A tryptophan, with its broad, flat indole ring, sits on a strand of the target, an archaeal OsmC family protein. The surface examined here also includes a glutamate and an arginine on strands, and a loop carrying charged residues and a proline.

The target sequence is: MKALVKWNKDMNFQGKVETGVWVPMGPRTAEGREPTAPTPMELLLVSLGGCTSMDIVWILQKKRIAFDDFWVEMEAEKTEEHPKVYSSIHLKFVFVGKGLKIEPLEQAAKLSAEKYCSVGAMLGKVATITHEIEIRKK

The binder is a nanobody (VHH), which starts as: EVQLVESGGGVVQPGGSLRLSCVASRINIALITLAWYRQTPGNQRDWLATISFFGSTTYADSVKGRFTVSRDNAKNTVYLQMNSLRPEDTALYYCRDLSFQYWGQGTLVTVSS

Here is the predicted structure of the unmutated complex.
Amino acid sequence: MKALVKWNKDMNFQGKVETGVWVPMGPRTAEGREPTAPTPMELLLVSLGGCTSMDIVWILQKKRIAFDDFWVEMEAEKTEEHPKVYSSIHLKFVFVGKGLKIEPLEQAAKLSAEKYCSVGAMLGKVATITHEIEIRKK
Amino acid sequence: EVQLVESGGGVVQPGGSLRLSCVASRINIALITLAWYRQTPGNQRDWLATISFFGSTTYADSVKGRFTVSRDNAKNTVYLQMNSLRPEDTALYYCRDLSFQYWGQGTLVTVSS
Repeated sequence: MKALVKWNKDMNFQGKVETGVWVPMGPRTAEGREPTAPTPMELLLVSLGGCTSMDIVWILQKKRIAFDDFWVEMEAEKTEEHPKVYSSIHLKFVFVGKGLKIEPLEQAAKLSAEKYCSVGAMLGKVATITHEIEIRKK
Repeated sequence: EVQLVESGGGVVQPGGSLRLSCVASRINIALITLAWYRQTPGNQRDWLATISFFGSTTYADSVKGRFTVSRDNAKNTVYLQMNSLRPEDTALYYCRDLSFQYWGQGTLVTVSS
């Protein structure tokens, strides 16, 4: 695997992989300043959400379980001492659809967490990763 | 295509208040971060306030304490409450979707003494 991260003046950076699509990144936004890009640590969080979400969708497609929409909401805490790594990460998987049952969704989330999610396996060595599932009708 | 439509602009006296609305269509505001900007003729657009998809808010120093951004997901709408208005707040006000970079057409606020 290959990646490139390019300095774009000040504390602005952009990264890309073989697809060639740029992903912006920068420092934590100071109070009173416009937020413009995620930090590198926030990109790790997004990567976790993406990785496990892809597993879950794949598993549910294999089970022929349909839904109208899906996303994951995430919260994390860091250690107090440098380097401030994630200590806990909580994922809330939100599914929209009628007739959805919690049990197959929970099974898919557990299977991703225990077997398939490489990002979760890596981050789980330093952080406690938990999840919950919310079903919405609309 | 995604549309953002601002409304609520008008003429108000100094010290007055206005509430702007930004109604979104073809996009779920529960999943996006929205920001308010304003522009005077011949100048760049100035960032004012941002509300994240999970409800966190941030403000430019020039409006902190006077302006409040909020959201109503059921109406797919973001609001900018503007209090203690001053003549220098006269501008065209825009909402912007920071996820996909859509802009509204703007709503004019005039603060006249």

Residues are numbered sequentially along each chain, not by an antibody scheme, and all mutations are in the binder. Every structure and every effect on binding described here comes from computation, not experiment. The starting design is the first lead, and the model cannot place it on the target with confidence.

## Candidate 1: positions 50 and 58

T50Q and T58V, compared with the current lead, produce about the same predicted binding. Both lie in CDR2, where one threonine becomes a longer amide and the other trades its hydroxyl for a methyl. Neither design docks convincingly, so there are no contacts to interpret, and the starting design stays.

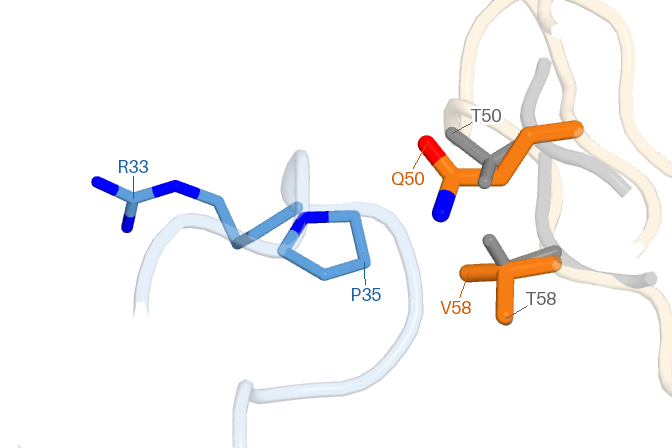
T50Q and T58V with target Arg33 and Pro35; close-ups show old side chains in gray, new ones in orange and target residues in blue. Each close-up shows one of several predicted models, with close polar atoms joined by dashes; a bond that most other predictions lack is treated as absent in the text.

## Candidate 2: positions 58 and 59

The effect of T58P and Y59K on predicted target engagement is negligible. These CDR2 mutations constrain the backbone with a proline and swap an aromatic ring for a positive charge. The binder's placement remains uncertain, and neither is kept.

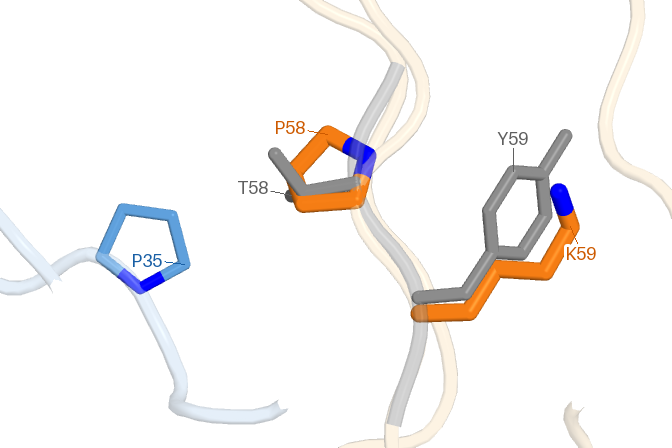
T58P and Y59K with target Pro35.

## Candidate 3: positions 31 and 50

Calculations indicate that L31M and T50K disfavor complex formation. The pair puts a flexible methionine in CDR1 and a charged lysine in CDR2. With no reliable pose before or after, the decline has no structural explanation, and both are dropped.

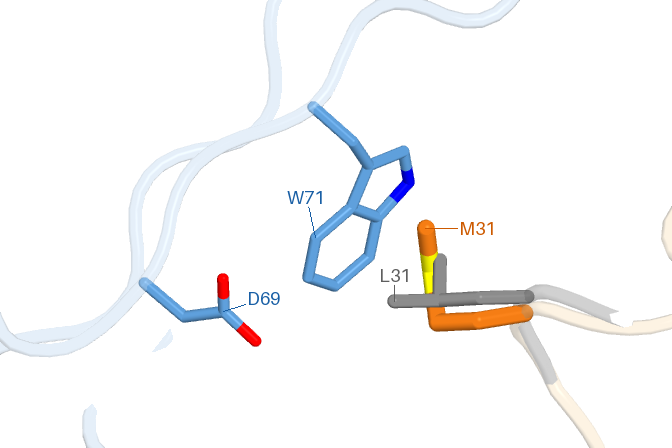
L31M with target Asp69 and Trp71.

## Candidate 4: position 58

Following T58Y, the complex is predicted to be more stable. A defined pose now emerges, with the new CDR2 tyrosine resting against Thr29 and Pro35 of the target loop. Aromatic rings pack well against proline, and this one probably reaches surface that the short threonine could not. This candidate becomes the current lead.

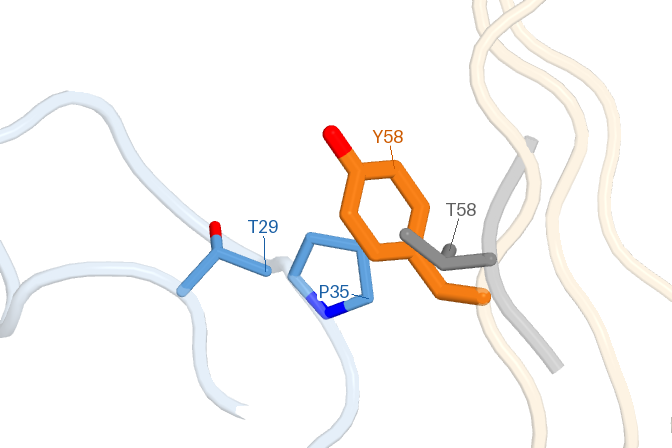
T58Y with target Thr29 and Pro35.

## Candidate 5: position 31

Should L31F be adopted, the target is expected to be held more tightly. Leu31 in CDR1 already lies against target Trp71, and phenylalanine keeps that contact, plausibly offering the indole a broader, flatter partner.

The gain comes despite losses at the target loop. Binder Tyr58 leaves Thr29, binder Lys64 stops packing against Glu31, and the backbone hydrogen bond from binder Tyr59 to Gly32 disappears. L31F joins T58Y in the lead.

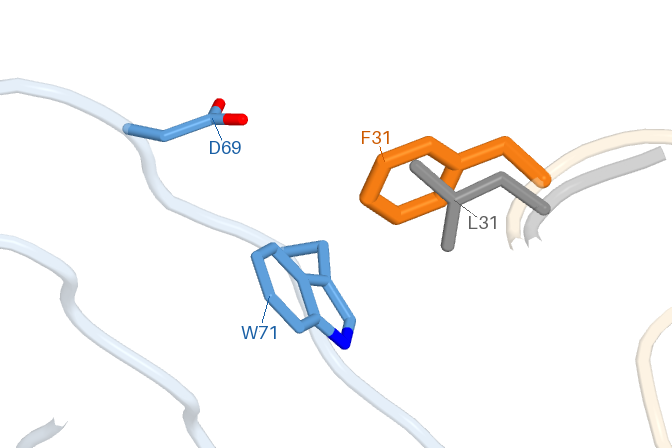
L31F with target Asp69 and Trp71.

## Candidate 6: positions 54 and 58

With F54L and Y58I in place, the modelled binder falls far short of the current lead. Both remove CDR2 rings, those of Phe54, which lies against target Glu73, and Tyr58, which lies against target Pro35. The model can no longer settle on a pose. Losing aromatic surface is a likely cause, though the two mutations cannot be separated, and neither is kept.

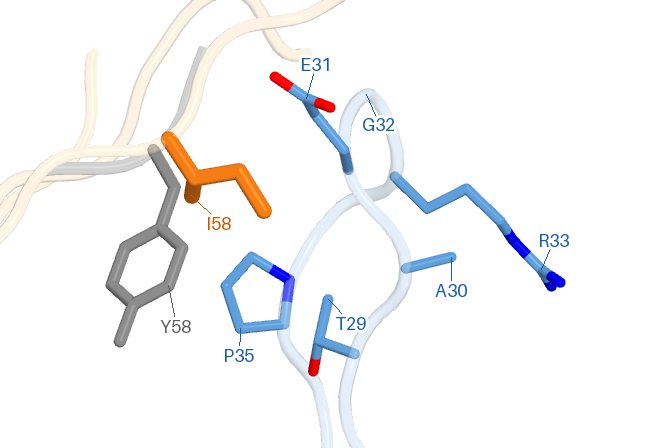
Y58I with the target loop from Thr29 to Arg33, and Pro35.

## Candidate 7: positions 31 and 98

F31L and L98M give predicted binding about equivalent to that of the current lead. The restored leucine still meets target Trp71, and binder Tyr58 regains target Thr29. In CDR3, Leu98 only grazes target Glu34 and Pro35, and methionine grazes just Glu34.

Since leucine at 31 did less well than phenylalanine earlier, Met98 may be compensating, but its faint contact does not show how. The lead is unchanged.

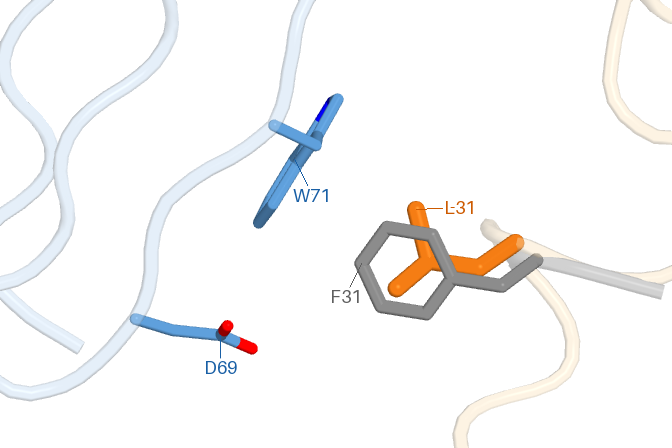
F31L with target Asp69 and Trp71.

## Candidate 8: position 31

For F31M, the computed effect on target engagement is a reduction. Methionine still lies against target Trp71, and binder Tyr58 again picks up target Thr29, yet these contacts are not enough. A flexible chain probably matches the indole less well than a rigid ring does. Phe31 stays.

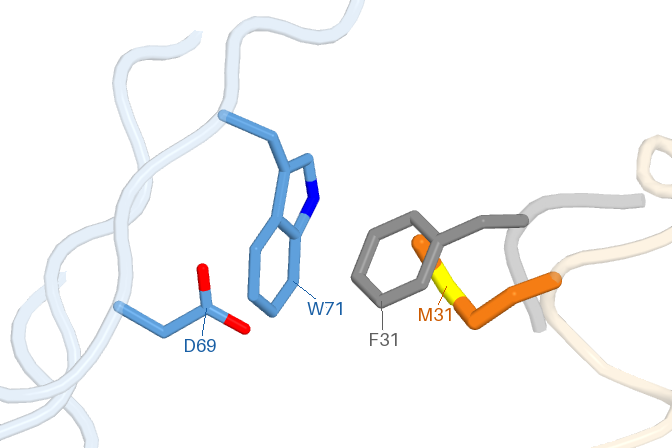
F31M with target Asp69 and Trp71.

## Candidate 9: positions 30 and 98

A30R and L98K favor complex formation in the calculations. Ala30 in CDR1 has no lasting contact, whereas arginine packs against target Glu73 and forms a salt bridge with it, although this brings it near the like charge of target Arg136. In CDR3, lysine replaces the glancing contact of Leu98 with a salt bridge to target Glu34 and a hydrogen bond to the Pro35 backbone.

Each new positive charge finds an acidic partner, which plausibly explains the gain, but their separate shares are unknown. Both enter the lead.

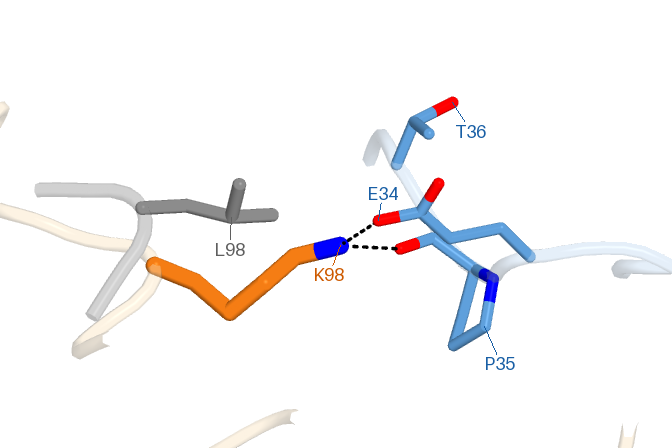
L98K with target Glu34, Pro35 and Thr36.

## Candidate 10: positions 30 and 58

After R30Y and Y58H, the modelled complex is about as stable as before. Tyr30 gives up the salt bridge to target Glu73 and removes the like-charge pairing with Arg136. It hydrogen-bonds to both instead and packs against Trp71. His58 keeps a ring on target Pro35. Each may be a fair substitute, or a gain may offset a loss, and the lead retains Arg30 and Tyr58.

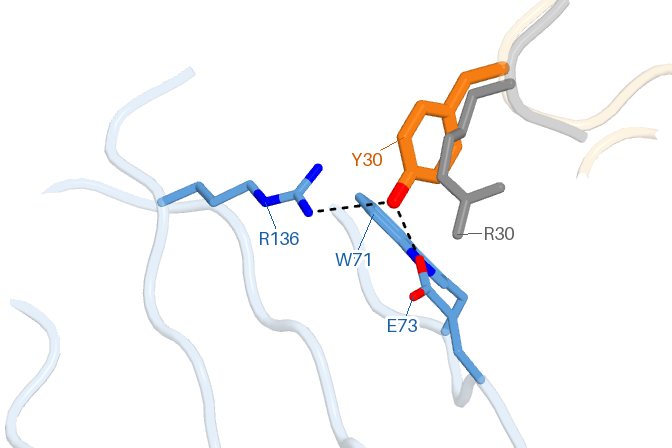
R30Y with target Trp71, Glu73 and Arg136.

## Candidate 11: positions 31 and 58

If F31Y and Y58V are adopted, the predicted hold on the target weakens. Tyr31 remains against target Trp71. Val58 touches target Thr29 and Glu31 as well as Pro35, and binder Tyr59 recovers its backbone hydrogen bond with Gly32.

Touching more residues does not ensure a better fit. The added hydroxyl at 31 or the missing ring at 58 could be responsible, and both mutations are set aside.

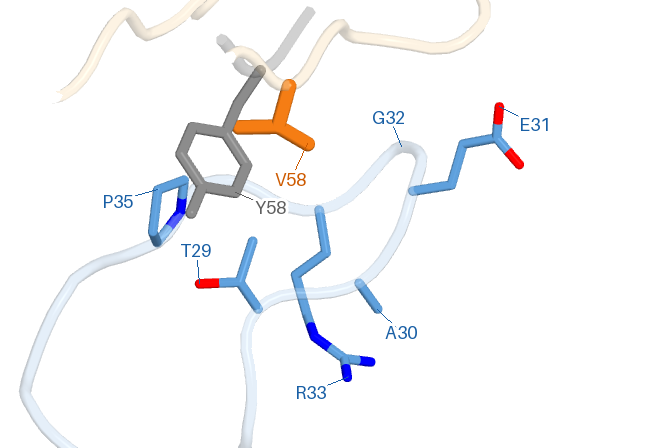
Y58V with the target loop from Thr29 to Arg33, and Pro35.

## Candidate 12: positions 53 and 101

With F53L and Q101G, the binder is predicted to outbind the current lead. Neither position 53 in CDR2 nor position 101 in CDR3 makes steady contact with the target, before or after. Elsewhere, binder Tyr58 regains target Thr29, while binder Lys98 loses its hydrogen bond to the Pro35 backbone.

These contacts do not account for the improvement, which may come indirectly from the way the binder's loops settle. Both mutations are carried forward.

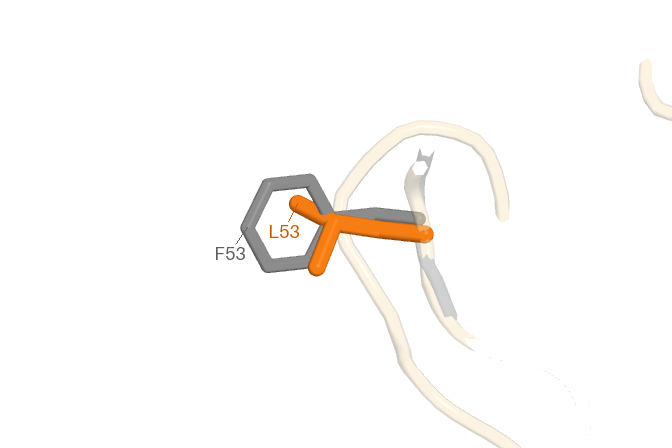
F53L, with no target residue close enough to be drawn.

## Candidate 13: position 58

Y58S, set against the current lead, produces looser predicted binding. Tyrosine spans target Thr29 and Pro35, while serine reaches only Pro35. As a lone mutation, this complements candidate 4 and suggests that the loop rewards the ring's size and packing surface, which a small hydroxyl side chain cannot supply. Tyr58 stays.

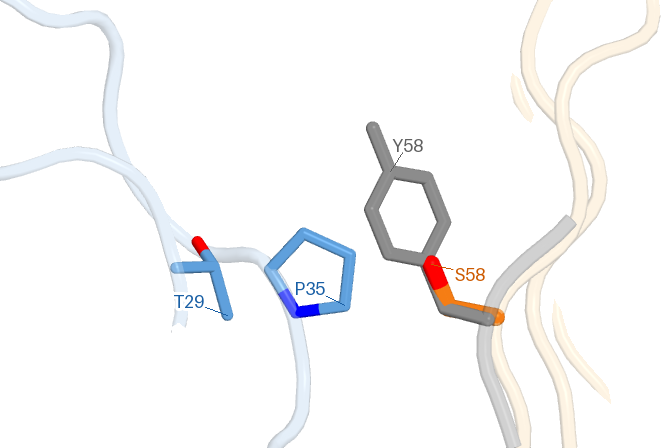
Y58S with target Thr29 and Pro35.

## Candidate 14: position 31

The effect of F31S on modelled target engagement is a large reduction. The small, polar serine loses the contact with target Trp71 and finds no other steady partner. Binder Tyr59 regains its backbone hydrogen bond with target Gly32, but this apparently does little to make up for the uncovered indole. The lead keeps Phe31.

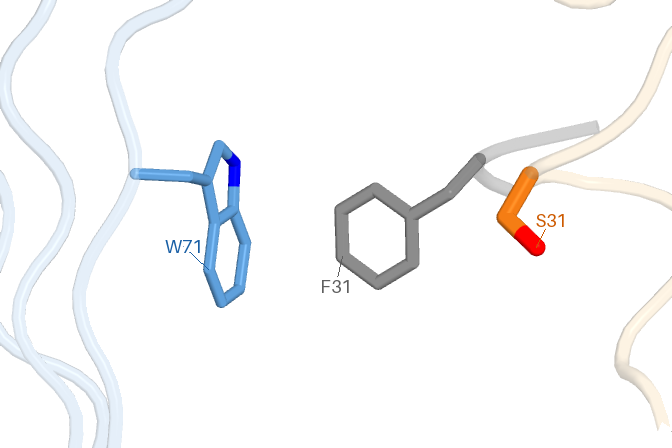
F31S with target Trp71.

## Candidate 15: positions 59 and 98

Calculations indicate that Y59R and K98Y work against complex formation. Tyr59 only brushes target Gly32, whereas arginine makes a backbone hydrogen bond to it and a salt bridge with Glu31. Tyr98 packs against target Glu34 and Pro35, but offers Glu34 a hydrogen bond in place of lysine's salt bridge.

In the binder framework, Lys64 loses its own salt bridge with Glu31, and Trp47 leaves Pro35. Arg59 may therefore just displace an existing partner while Glu34 loses its countercharge. Neither mutation is kept.

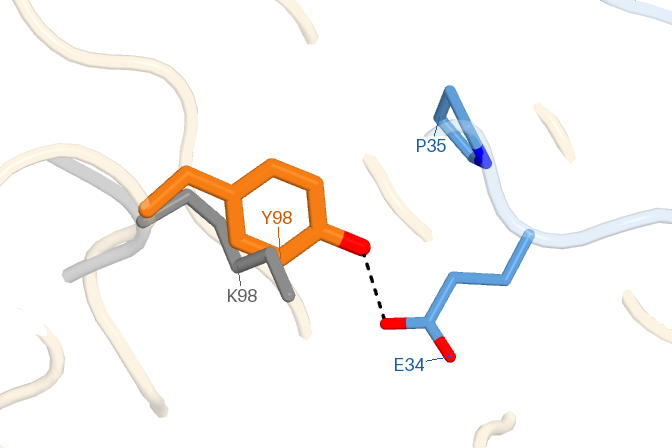
K98Y with target Glu34 and Pro35.

## Candidate 16: positions 31 and 50

Following F31K and T50I, the complex is predicted to be far less stable. Lys31 still lies against target Trp71, and Ile50 against Pro35, as Thr50 did. Binder Tyr59 gains the backbone hydrogen bond with target Gly32, but binder Trp47 loses its packing on Gly32 and Tyr58 leaves Pro35.

The bulkier isoleucine may crowd its neighbors off the loop, and a flexible, charged lysine may be a poor replacement for the ring at 31. Both are dropped.

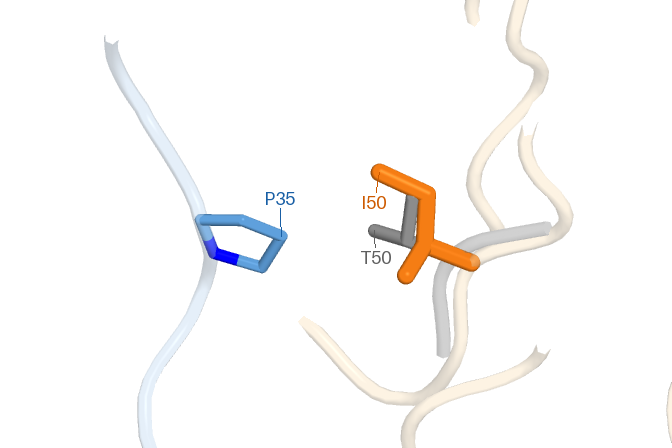
T50I with target Pro35.

## The resulting design

Candidate 12 is the best design overall, combining A30R, L31F, F53L, T58Y, L98K and Q101G. Its predicted binding is far better than that of the starting design, although the modelled interface is only moderately confident.

Its sequence is: EVQLVESGGGVVQPGGSLRLSCVASRINIRFITLAWYRQTPGNQRDWLATISLFGSTYYADSVKGRFTVSRDNAKNTVYLQMNSLRPEDTALYYCRDKSFGYWGQGTLVTVSS

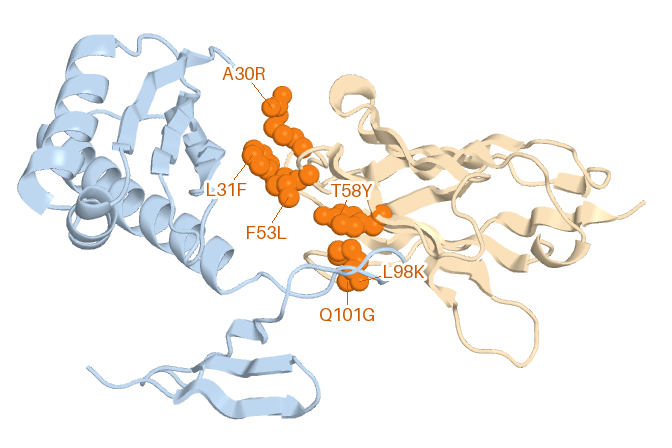
The whole final complex, with the target in pale blue, the binder in pale orange and side chains that differ from the start as orange spheres.

## What the target asks of a binder

At target Trp71, the predictions favor a large, flat, nonpolar partner in binder position 31. Phenylalanine does best among the single substitutions: leucine and methionine trail it, and serine is far worse.

On the target loop, they favor an aromatic ring at binder position 58, with tyrosine covering Thr29 and Pro35. Histidine may serve, but it is tested only in a pair. Binder Thr50 also rests on Pro35, and framework Trp47 lies along the stretch from Gly32 to Pro35.

The loop's acidic residues suit positive partners, with binder Lys98 paired to Glu34 and framework Lys64 to Glu31. Framework Tyr37 also packs against Glu34 and hydrogen-bonds to it.

Position 30 is less settled. In the final model, binder Arg30 remains near target Arg136 without a steady salt bridge to Glu73, so a neutral hydrogen-bonding residue such as tyrosine remains a reasonable alternative. Leu53 and Gly101 help as a pair, for reasons the contacts leave open.

The predictions argue against small polar residues at 31 or 58 and, less directly, against removing both CDR2 rings at 54 and 58, giving up the charge at 98, or adding contacts that displace Trp47, Tyr58 or Lys64 from the target loop.